Scientist: The target is GrlR, a negative regulator of type III secretion in Enterobacterales: MKNGLYAVNFRSNNQDYGSGIVSVNNDAVNGGDFGFYYQGKFSGNQIKLSVRQFNSNAQSVFGPLNNFHLILSISDEGNNGYLLEGHVAENASFRLQVTAKKVADLTC

The starting nanobody, numbered sequentially along its chain, is: QLQLVESGGGLVQAGGSMRLSCAASGTISDYEFGWHRQAPGKQRELVAKISALSILYDDSVKGRFTISRDNTKNTVYLQMNSLKVEDTAVYYCAALRVTGPDKEYWGQGTQVTVSS

Predicted complex (target, then binder):
Amino acid sequence: MKNGLYAVNFRSNNQDYGSGIVSVNNDAVNGGDFGFYYQGKFSGNQIKLSVRQFNSNAQSVFGPLNNFHLILSISDEGNNGYLLEGHVAENASFRLQVTAKKVADLTC
Amino acid sequence: QLQLVESGGGLVQAGGSMRLSCAASGTISDYEFGWHRQAPGKQRELVAKISALSILYDDSVKGRFTISRDNTKNTVYLQMNSLKVEDTAVYYCAALRVTGPDKEYWGQGTQVTVSS
């Protein structure tokens, strides 16, 4: 995945959730939304993304999980876009897609 | 310009259920969505919002209301269960683009009246 800032849109089986922001720097992914932050590093085309609550008033879209992981495989969609597909590590019945679109270069 | 139109409001008895819909004029995948309400003589308050992997509910509705969205229908929903008289308000759908200009889009509102 190329270095940059990305808007990421999350969708599960039958439900859309919306967009967050991540940075990608040398395969390291750091980002979040208004309730959870995400951290992980690509190994090849796969990432295990840690998702942790920082806002005690927010809940996850997957229910009462305050701390979980996403197992995602990436494919290049061209035009600075990527598709990620996978599932929640703690419950594989929660499958999701993530579309990522580069919105800016990193400042570093 | 994104346009939002709420529907599904009306009169309901306390303890009843109602589902509000917010139809958007275009693609909504890049937007955070929220439901707000304004009771007579009160300020508009956030009821629920959904963005990325997070959902937030006001404490007064937690466990009774559920926000959801369907991007293929460009629609956002608010399922309201176990309604109380204090839920009586005009309900507004609001959207904020995750990237780009910091502009909020609002619907015209739908009235919800809960009778005892």
């Amino acid at each position: 995945m190329k270095n940059g800032l990305y808007a990421v849109n999350f969708r599960s089986n039958n439900q859309d959730y919306g967009s967050g922001i991540v940075s990608v720097n040398n395969d390291a992914v750091n980002g979040g939304d208004f309730g959870f932050y995400y951290q992980g590093k690509f190994s090849g085309n796969q990432i295990k993304l840690s998702v942790r609550q920082f806002n005690s008033n927010a809940q996850s879209v997957f229910g009462p999980l305050n701390n979980f992981h996403l197992i995602l495989s990436i494919s290049d969609e061209g035009n600075n876009g990527y598709l990620l597909e996978g599932h929640v590590a703690e419950n594989a019945s929660f499958r999701l897609q993530v579309t990522a679109k580069k919105v800016a270069d990193l400042t570093c | 310009q994104l346009q939002l139109v709420e529907s599904g409001g009306g009169l309901v008895q306390a303890g009843g259920s109602m589902r509000l819909s917010c139809a958007a004029s275009g693609t909504i995948s890049d937007y955070e969505f929220g439901w707000h309400r304004q009771a007579p003589g009160k300020q508009r308050e956030l009821v629920a919002k959904i963005s990325a992997l997070s959902i937030l509910y006001d404490d007064s509705v937690k466990g009774r209301f559920t926000i959801s969205r369907d991007n293929t229908k460009n629609t956002v929903y608010l399922q309201m269960n176990s309604l109380k008289v204090e839920d009586t308000a005009v309900y507004y759908c609001a959207a904020l683009r995750v990237t780009g200009p910091d502009k909020e889009y609002w619907g015209q509102g739908t009235q919800v009246t809960v009778s005892s």

Colleague: All the structures and outcomes we discuss are computed predictions, with no measurements behind them.

Scientist: The first round is Y57→K/V98→I. The binder's Y57, in CDR2, rests on target Q59, and its V98, in CDR3, on target S19 and I21. Which way would binding move?

Colleague: Probably nowhere; the prediction stays flat and the parent sequence stands. K57 makes no lasting contact, while I98 keeps target S19 and trades I21 for G20.

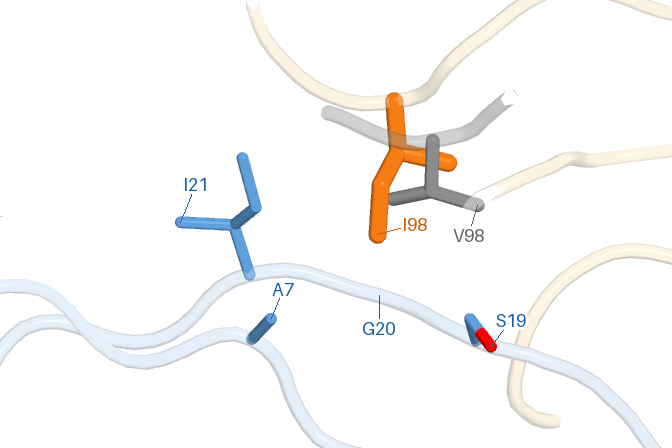
V98→I near target S19, G20 and I21, with the old side chain gray, the new one orange and target residues blue. Each close-up shows one of several predicted models, with close polar atoms joined by dashes; the description keeps to bonds found in a majority of the models.

Scientist: Does Y57→L alone, replacing the ring against target Q59, strengthen or weaken the complex?

Colleague: Neither, as modelled, so the tyrosine stays. Leucine only grazes target Q59, which suggests that this contact contributes little.

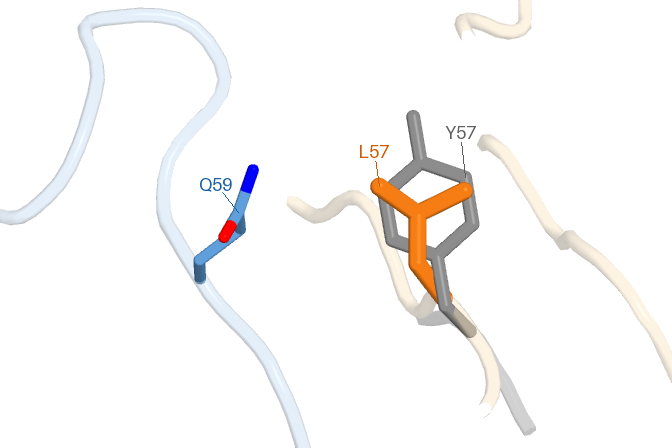
Y57→L beside target Q59.

Scientist: Binder S54, in CDR2, hydrogen-bonds to target D33 and the backbone of G35 and F36, and touches F34. Is S54→F an improvement on the parent sequence?

Colleague: No, it is predicted to be a large step backward, with no reliable bound structure. Phenylalanine lacks the hydroxyl for those bonds and is probably too bulky for this loop of the target.

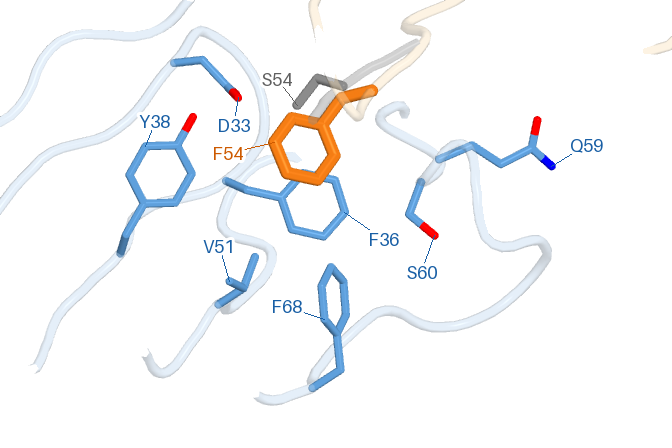
S54→F among target D33, F36, Y38 and Q59.

Scientist: Next door, binder L53 sits against target F10, Y38 and V51, while its backbone hydrogen-bonds to D33 and V61. Does L53→H make the binder less effective?

Colleague: Yes, far less in the prediction, and its placement becomes uncertain. A polar ring seems a poor substitute for leucine on this hydrophobic patch.

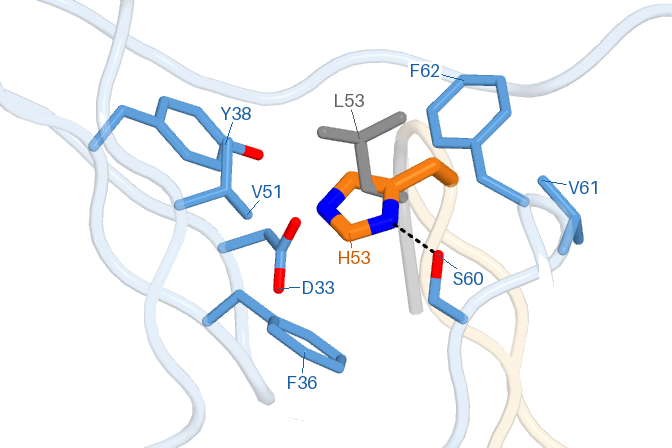
L53→H near target D33, Y38, V51 and V61.

Scientist: S54→Q/T99→Y replaces the serine bonded to target D33 and a CDR3 threonine that just brushes target A7, I21 and V103. Is affinity left intact?

Colleague: No, predicted affinity drops sharply, and no dependable complex emerges. Glutamine is polar but may be too long to reproduce serine's bonds, although the tyrosine could share the blame.

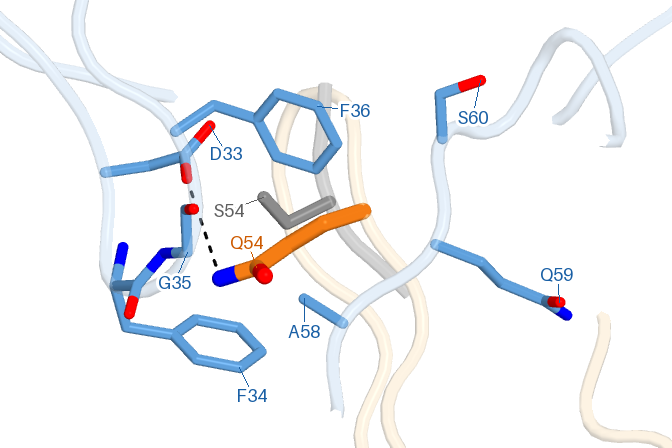
S54→Q beside target D33, F34, G35 and F36.

Scientist: Suppose the parent sequence acquires L53→Y/S54→F, changing both the leucine on the hydrophobic patch and its hydrogen-bonding neighbour. Where would binding go?

Colleague: Steeply downward, the model says, without a trustworthy geometry. S54→F is very damaging alone, so this pair reveals little about the tyrosine.

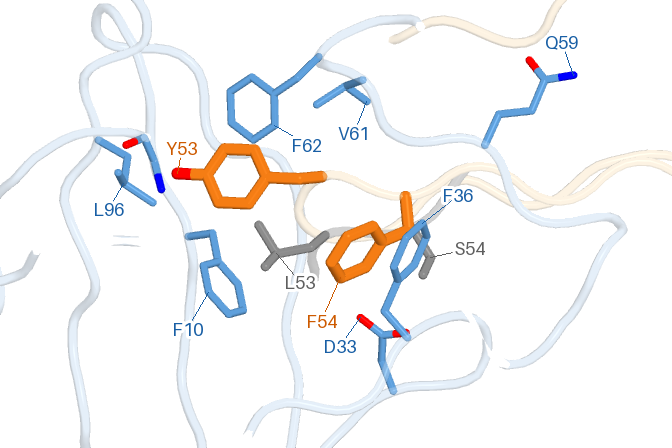
L53→Y/S54→F near target F10, D33, F36 and F62.

Scientist: Binder S29, in CDR1, hydrogen-bonds through its backbone to target N9 and S19. Does S29→I/L53→W, which also replaces the leucine against target F10, strengthen or weaken the complex?

Colleague: It greatly weakens the modelled complex, leaving the contacts unresolved. Tryptophan may overfill the leucine's space, but its effect cannot be separated from the isoleucine's.

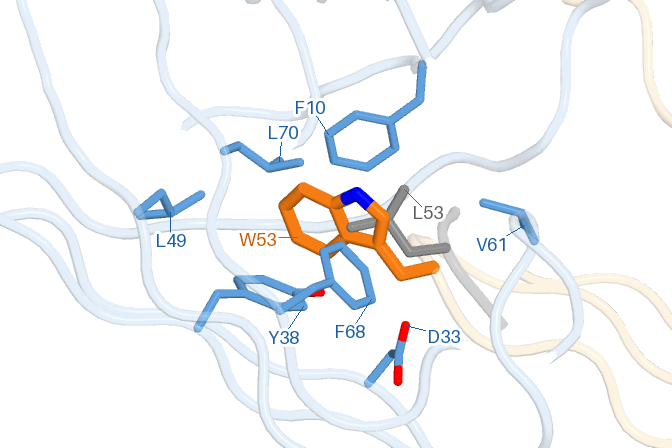
L53→W among target F10, Y38, V61 and F68.

Scientist: S29→D/T99→I changes the serine by target N9 and S19, and the threonine skimming target A7, I21 and V103. Is that an improvement?

Colleague: Yes, a predicted improvement, and both substitutions enter the parent sequence. D29 keeps the backbone bonds, while I99 settles against all three of those hydrophobic residues. Better nonpolar packing is a plausible reason, though neither substitution is tested alone.

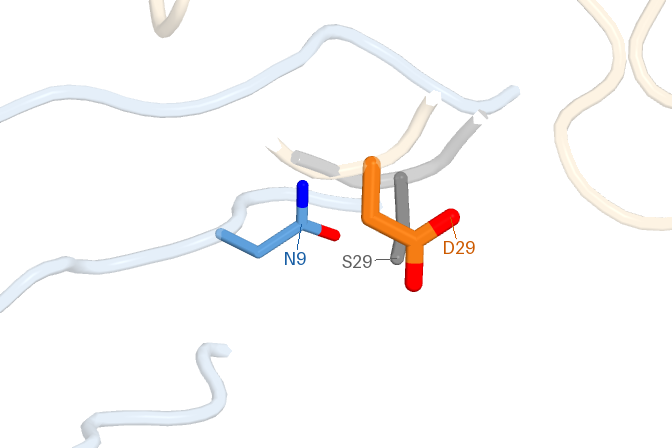
S29→D beside target N9.

Scientist: Binder L53 now also touches target F62, and binder S54 retains its bonds around target D33. Does L53→H/S54→K make the binder less effective?

Colleague: Yes, it is expected to be much less effective, and no convincing arrangement appears. Lysine might look like a partner for target D33, but any attraction apparently cannot make up for losing the leucine and serine.

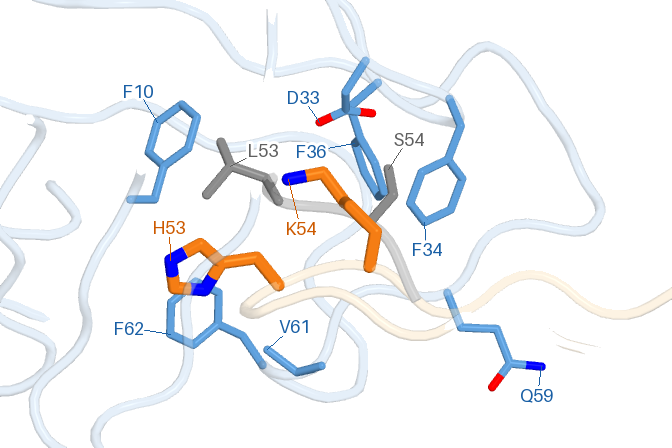
L53→H/S54→K near target F10, D33, F34 and F62.

Scientist: K49→F/S54→W replaces two CDR2 residues that touch target F34. Does affinity survive?

Colleague: No, computed affinity falls a long way, and the binder cannot be placed with confidence. Tryptophan probably crowds the serine's site; the phenylalanine's share is unknown.

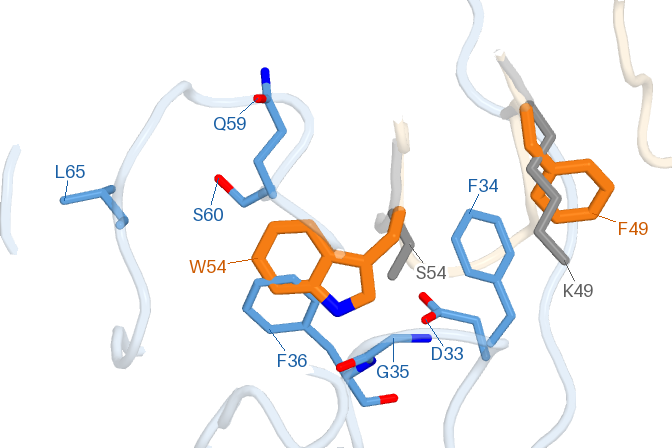
K49→F/S54→W laid onto the earlier design's pose, near target D33, F34, G35 and F36.

Scientist: Binder G100, in CDR3, has no stable contact with the target. Which way would G100→D move binding?

Colleague: Upward, by the prediction, so it is carried forward. The aspartate has no stable contact either, and the interface does not explain the gain.

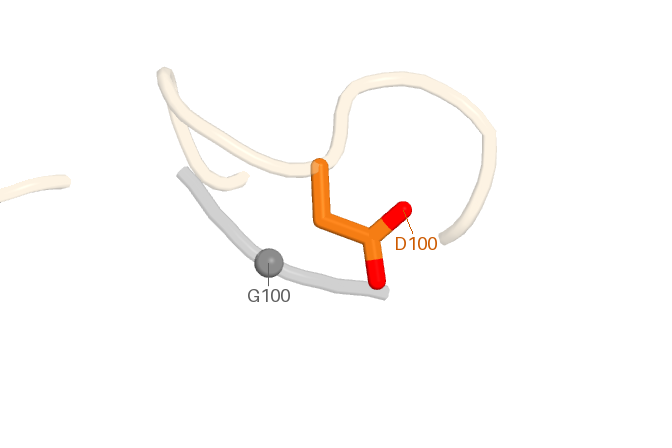
G100→D, with no target residue close enough to draw.

Scientist: Binder D29 has its backbone bonds to target N9 and S19. Binder I55, in CDR2, pairs backbone to backbone with target Q59 and leans on V61. Does D29→G/I55→N strengthen or weaken the complex?

Colleague: It weakens it severely in the model. The backbone bonds persist, but N55 loses target V61, and binder Y57 comes off target Q59. A polar side chain at 55, extra flexibility at 29, or both could be responsible.

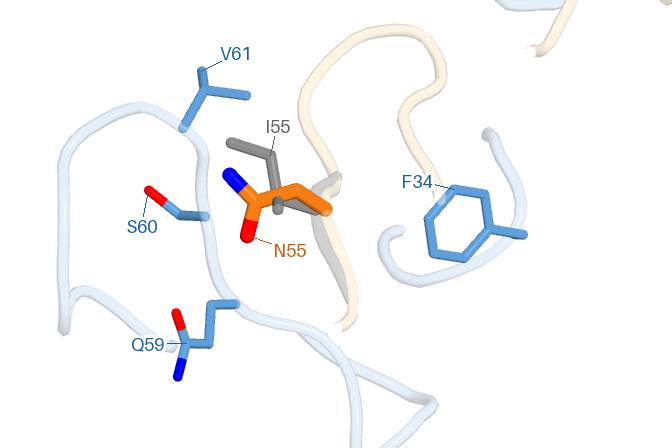
I55→N near target F34, Q59, S60 and V61.

Scientist: Is I55→A alone, trimming the side chain against target V61, an improvement?

Colleague: No, a predicted step backward. A55 keeps the backbone bond to target Q59 but no longer reaches V61, which binder I50 now touches. Alanine may offer too little hydrophobic bulk to support this part of CDR2.

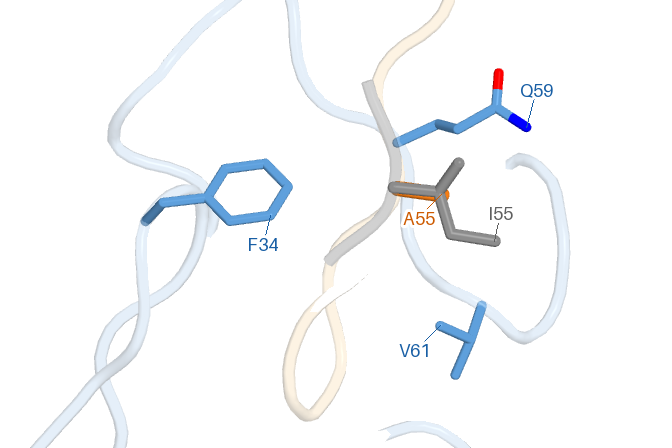
I55→A near target F34, Q59 and V61.

Scientist: The binder's own F33, in CDR1, makes no persistent target contact. Does F33→V make the binder less effective?

Colleague: No, it is predicted to be more effective, and V33 joins the parent sequence. Valine also stays off the target, so any benefit is presumably indirect, perhaps through how the binding loops sit.

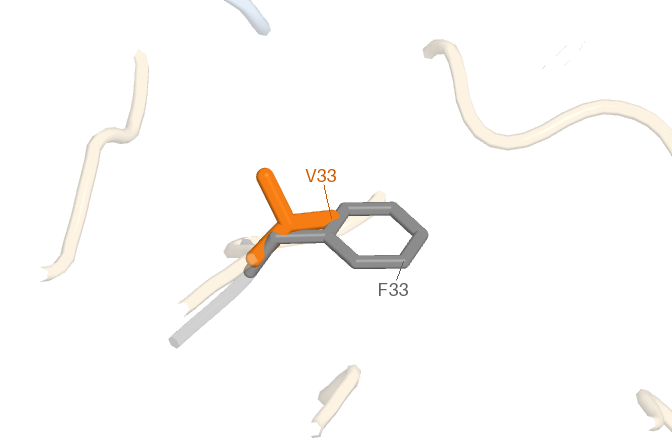
F33→V, with no target residue within drawing distance.

Scientist: I55→L/Y57→K changes the side chains against target V61 and Q59, respectively. Does it leave affinity intact?

Colleague: Yes, predicted affinity is about the same, and the parent sequence is kept. L55 retains the backbone bond to target Q59 but loses V61, and K57 has no steady partner. Binder I50 picks up target V61, and binder A52 gains a backbone bond to target Y17. Since alanine and leucine both lose the V61 contact, hydrophobic bulk at 55 seems to matter more than that particular touch.

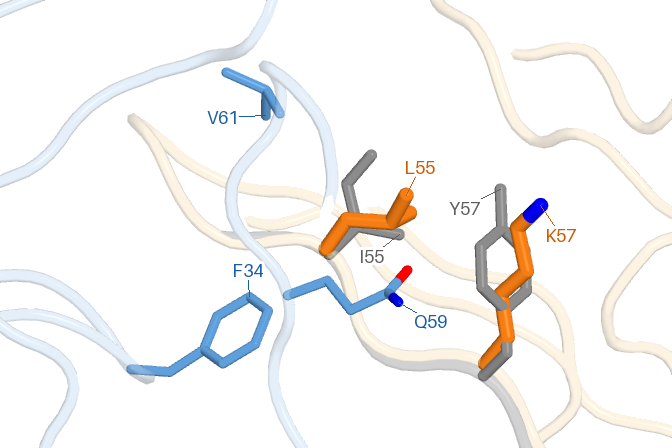
I55→L/Y57→K near target F34, Q59 and V61.

Scientist: What if the parent sequence takes L53→Y alone, where leucine meets target F10, Y38, V51 and F62?

Colleague: Predicted binding goes far down, with no credible bound structure. Although several target residues here are aromatic, the space seems to suit a branched aliphatic side chain better than a rigid ring.

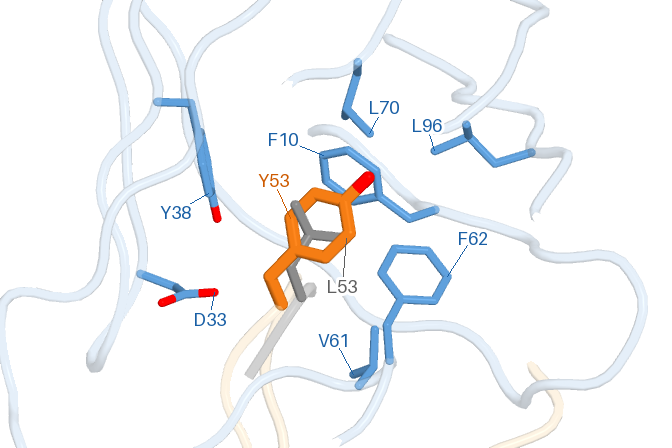
L53→Y among target F10, Y38, V61 and F62.

Scientist: Binder A52, in CDR2, touches target F10, S19 and D33, while binder R97, in CDR3, has no regular contact. Does A52→G/R97→S strengthen or weaken the complex?

Colleague: It strengthens the predicted complex, and both substitutions are kept. G52 exchanges alanine's packing for a backbone-to-backbone bond with target S19, and S97 remains out of contact. Binder L53 gains packing against target V61, while binder I99 loses target I21. Dropping the methyl may let CDR2 sit closer, but R97→S could contribute too.

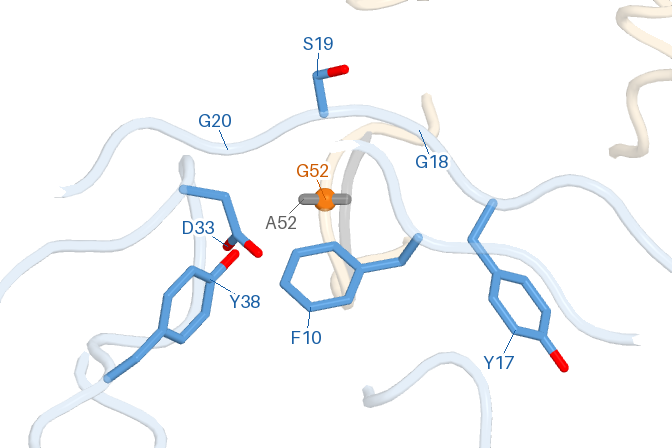
A52→G near target F10, G18, S19 and D33.

Scientist: Binder S51, in CDR2, hydrogen-bonds to the backbone of target S19 and touches F34. Is S51→H an improvement?

Colleague: No, a large step backward in the prediction. H51 keeps both contacts and also presses on target S19 and D33, but its surroundings rearrange. Binder D30 switches from target S19 to N9, binder D29 loses its bond to N9, and binder L53 loses target F62. Despite new contacts with target G18, the larger ring probably pushes the interface out of its preferred fit.

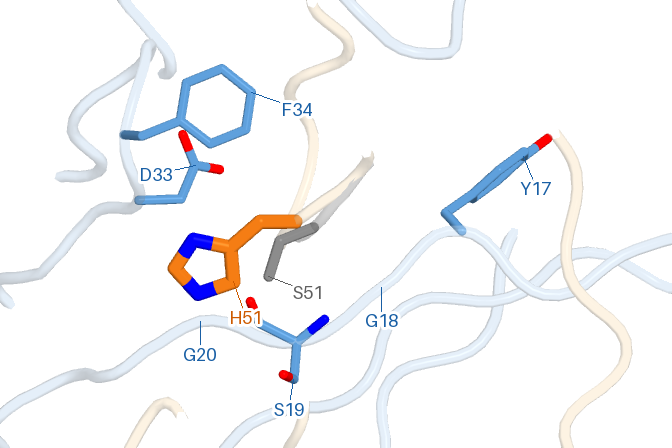
S51→H near target G18, S19, D33 and F34.

Scientist: Does S54→M, replacing the hydroxyl bonded to target D33, G35 and F36, make the binder less effective?

Colleague: Yes, much less, as modelled. Methionine lies against target F34, G35, F36 and A58 but makes none of serine's hydrogen bonds. Binder D30 and S51 also lose their bonds to target S19. Extra packing appears to be poor compensation for that polar network.

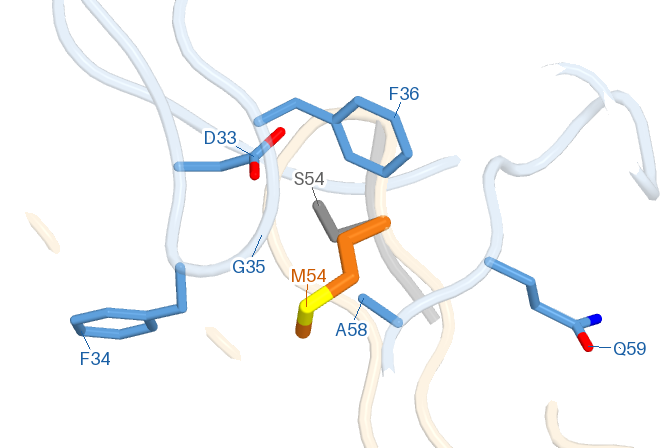
S54→M beside target D33, F34, G35, F36 and A58.

Scientist: Which design ranks best overall?

Colleague: The one carrying S29→D/F33→V/A52→G/R97→S/T99→I/G100→D. It is predicted to bind far better than the start, and its interface is modelled with confidence: QLQLVESGGGLVQAGGSMRLSCAASGTIDDYEVGWHRQAPGKQRELVAKISGLSILYDDSVKGRFTISRDNTKNTVYLQMNSLKVEDTAVYYCAALSVIDPDKEYWGQGTQVTVSS

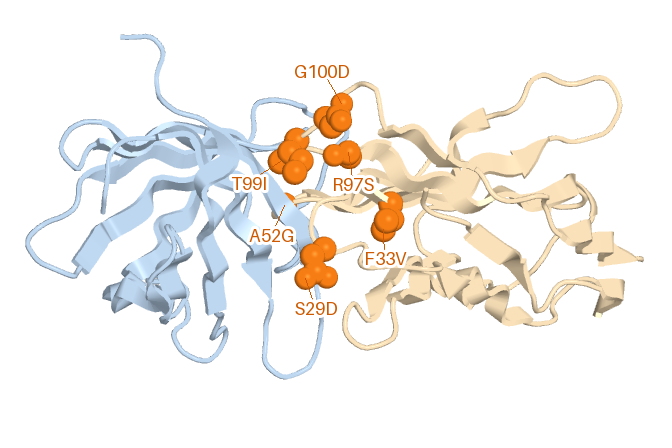
The whole final complex, with the target pale blue, the binder pale orange and side chains that differ from the start as orange spheres.

Scientist: So what does GrlR want from a binder?

Colleague: The predictions favor an interface centred on CDR2. They prefer leucine at binder position 53, against target F10, Y38, V51, V61 and F62, and serine at 54, bonded to target D33 and the backbone of G35 and F36. Small residues at binder 51 and 52 suit the target strand at S19, and a sizeable aliphatic residue, isoleucine or probably leucine, suits 55. Binder position 57 is more forgiving.

Around that core, the best design has binder D29 bonded through its backbone to target N9 and S19, binder D30 in a salt bridge with target K101, and binder I99 against target V103. Framework residues R69 and N71 rest on target D16. The predictions also favor V33 and D100 in the binder, although neither has a steady target contact.

They disfavor rings at binder position 53, histidine at 51, alanine at 55, and long or bulky replacements for the serine at 54, even one that adds packing.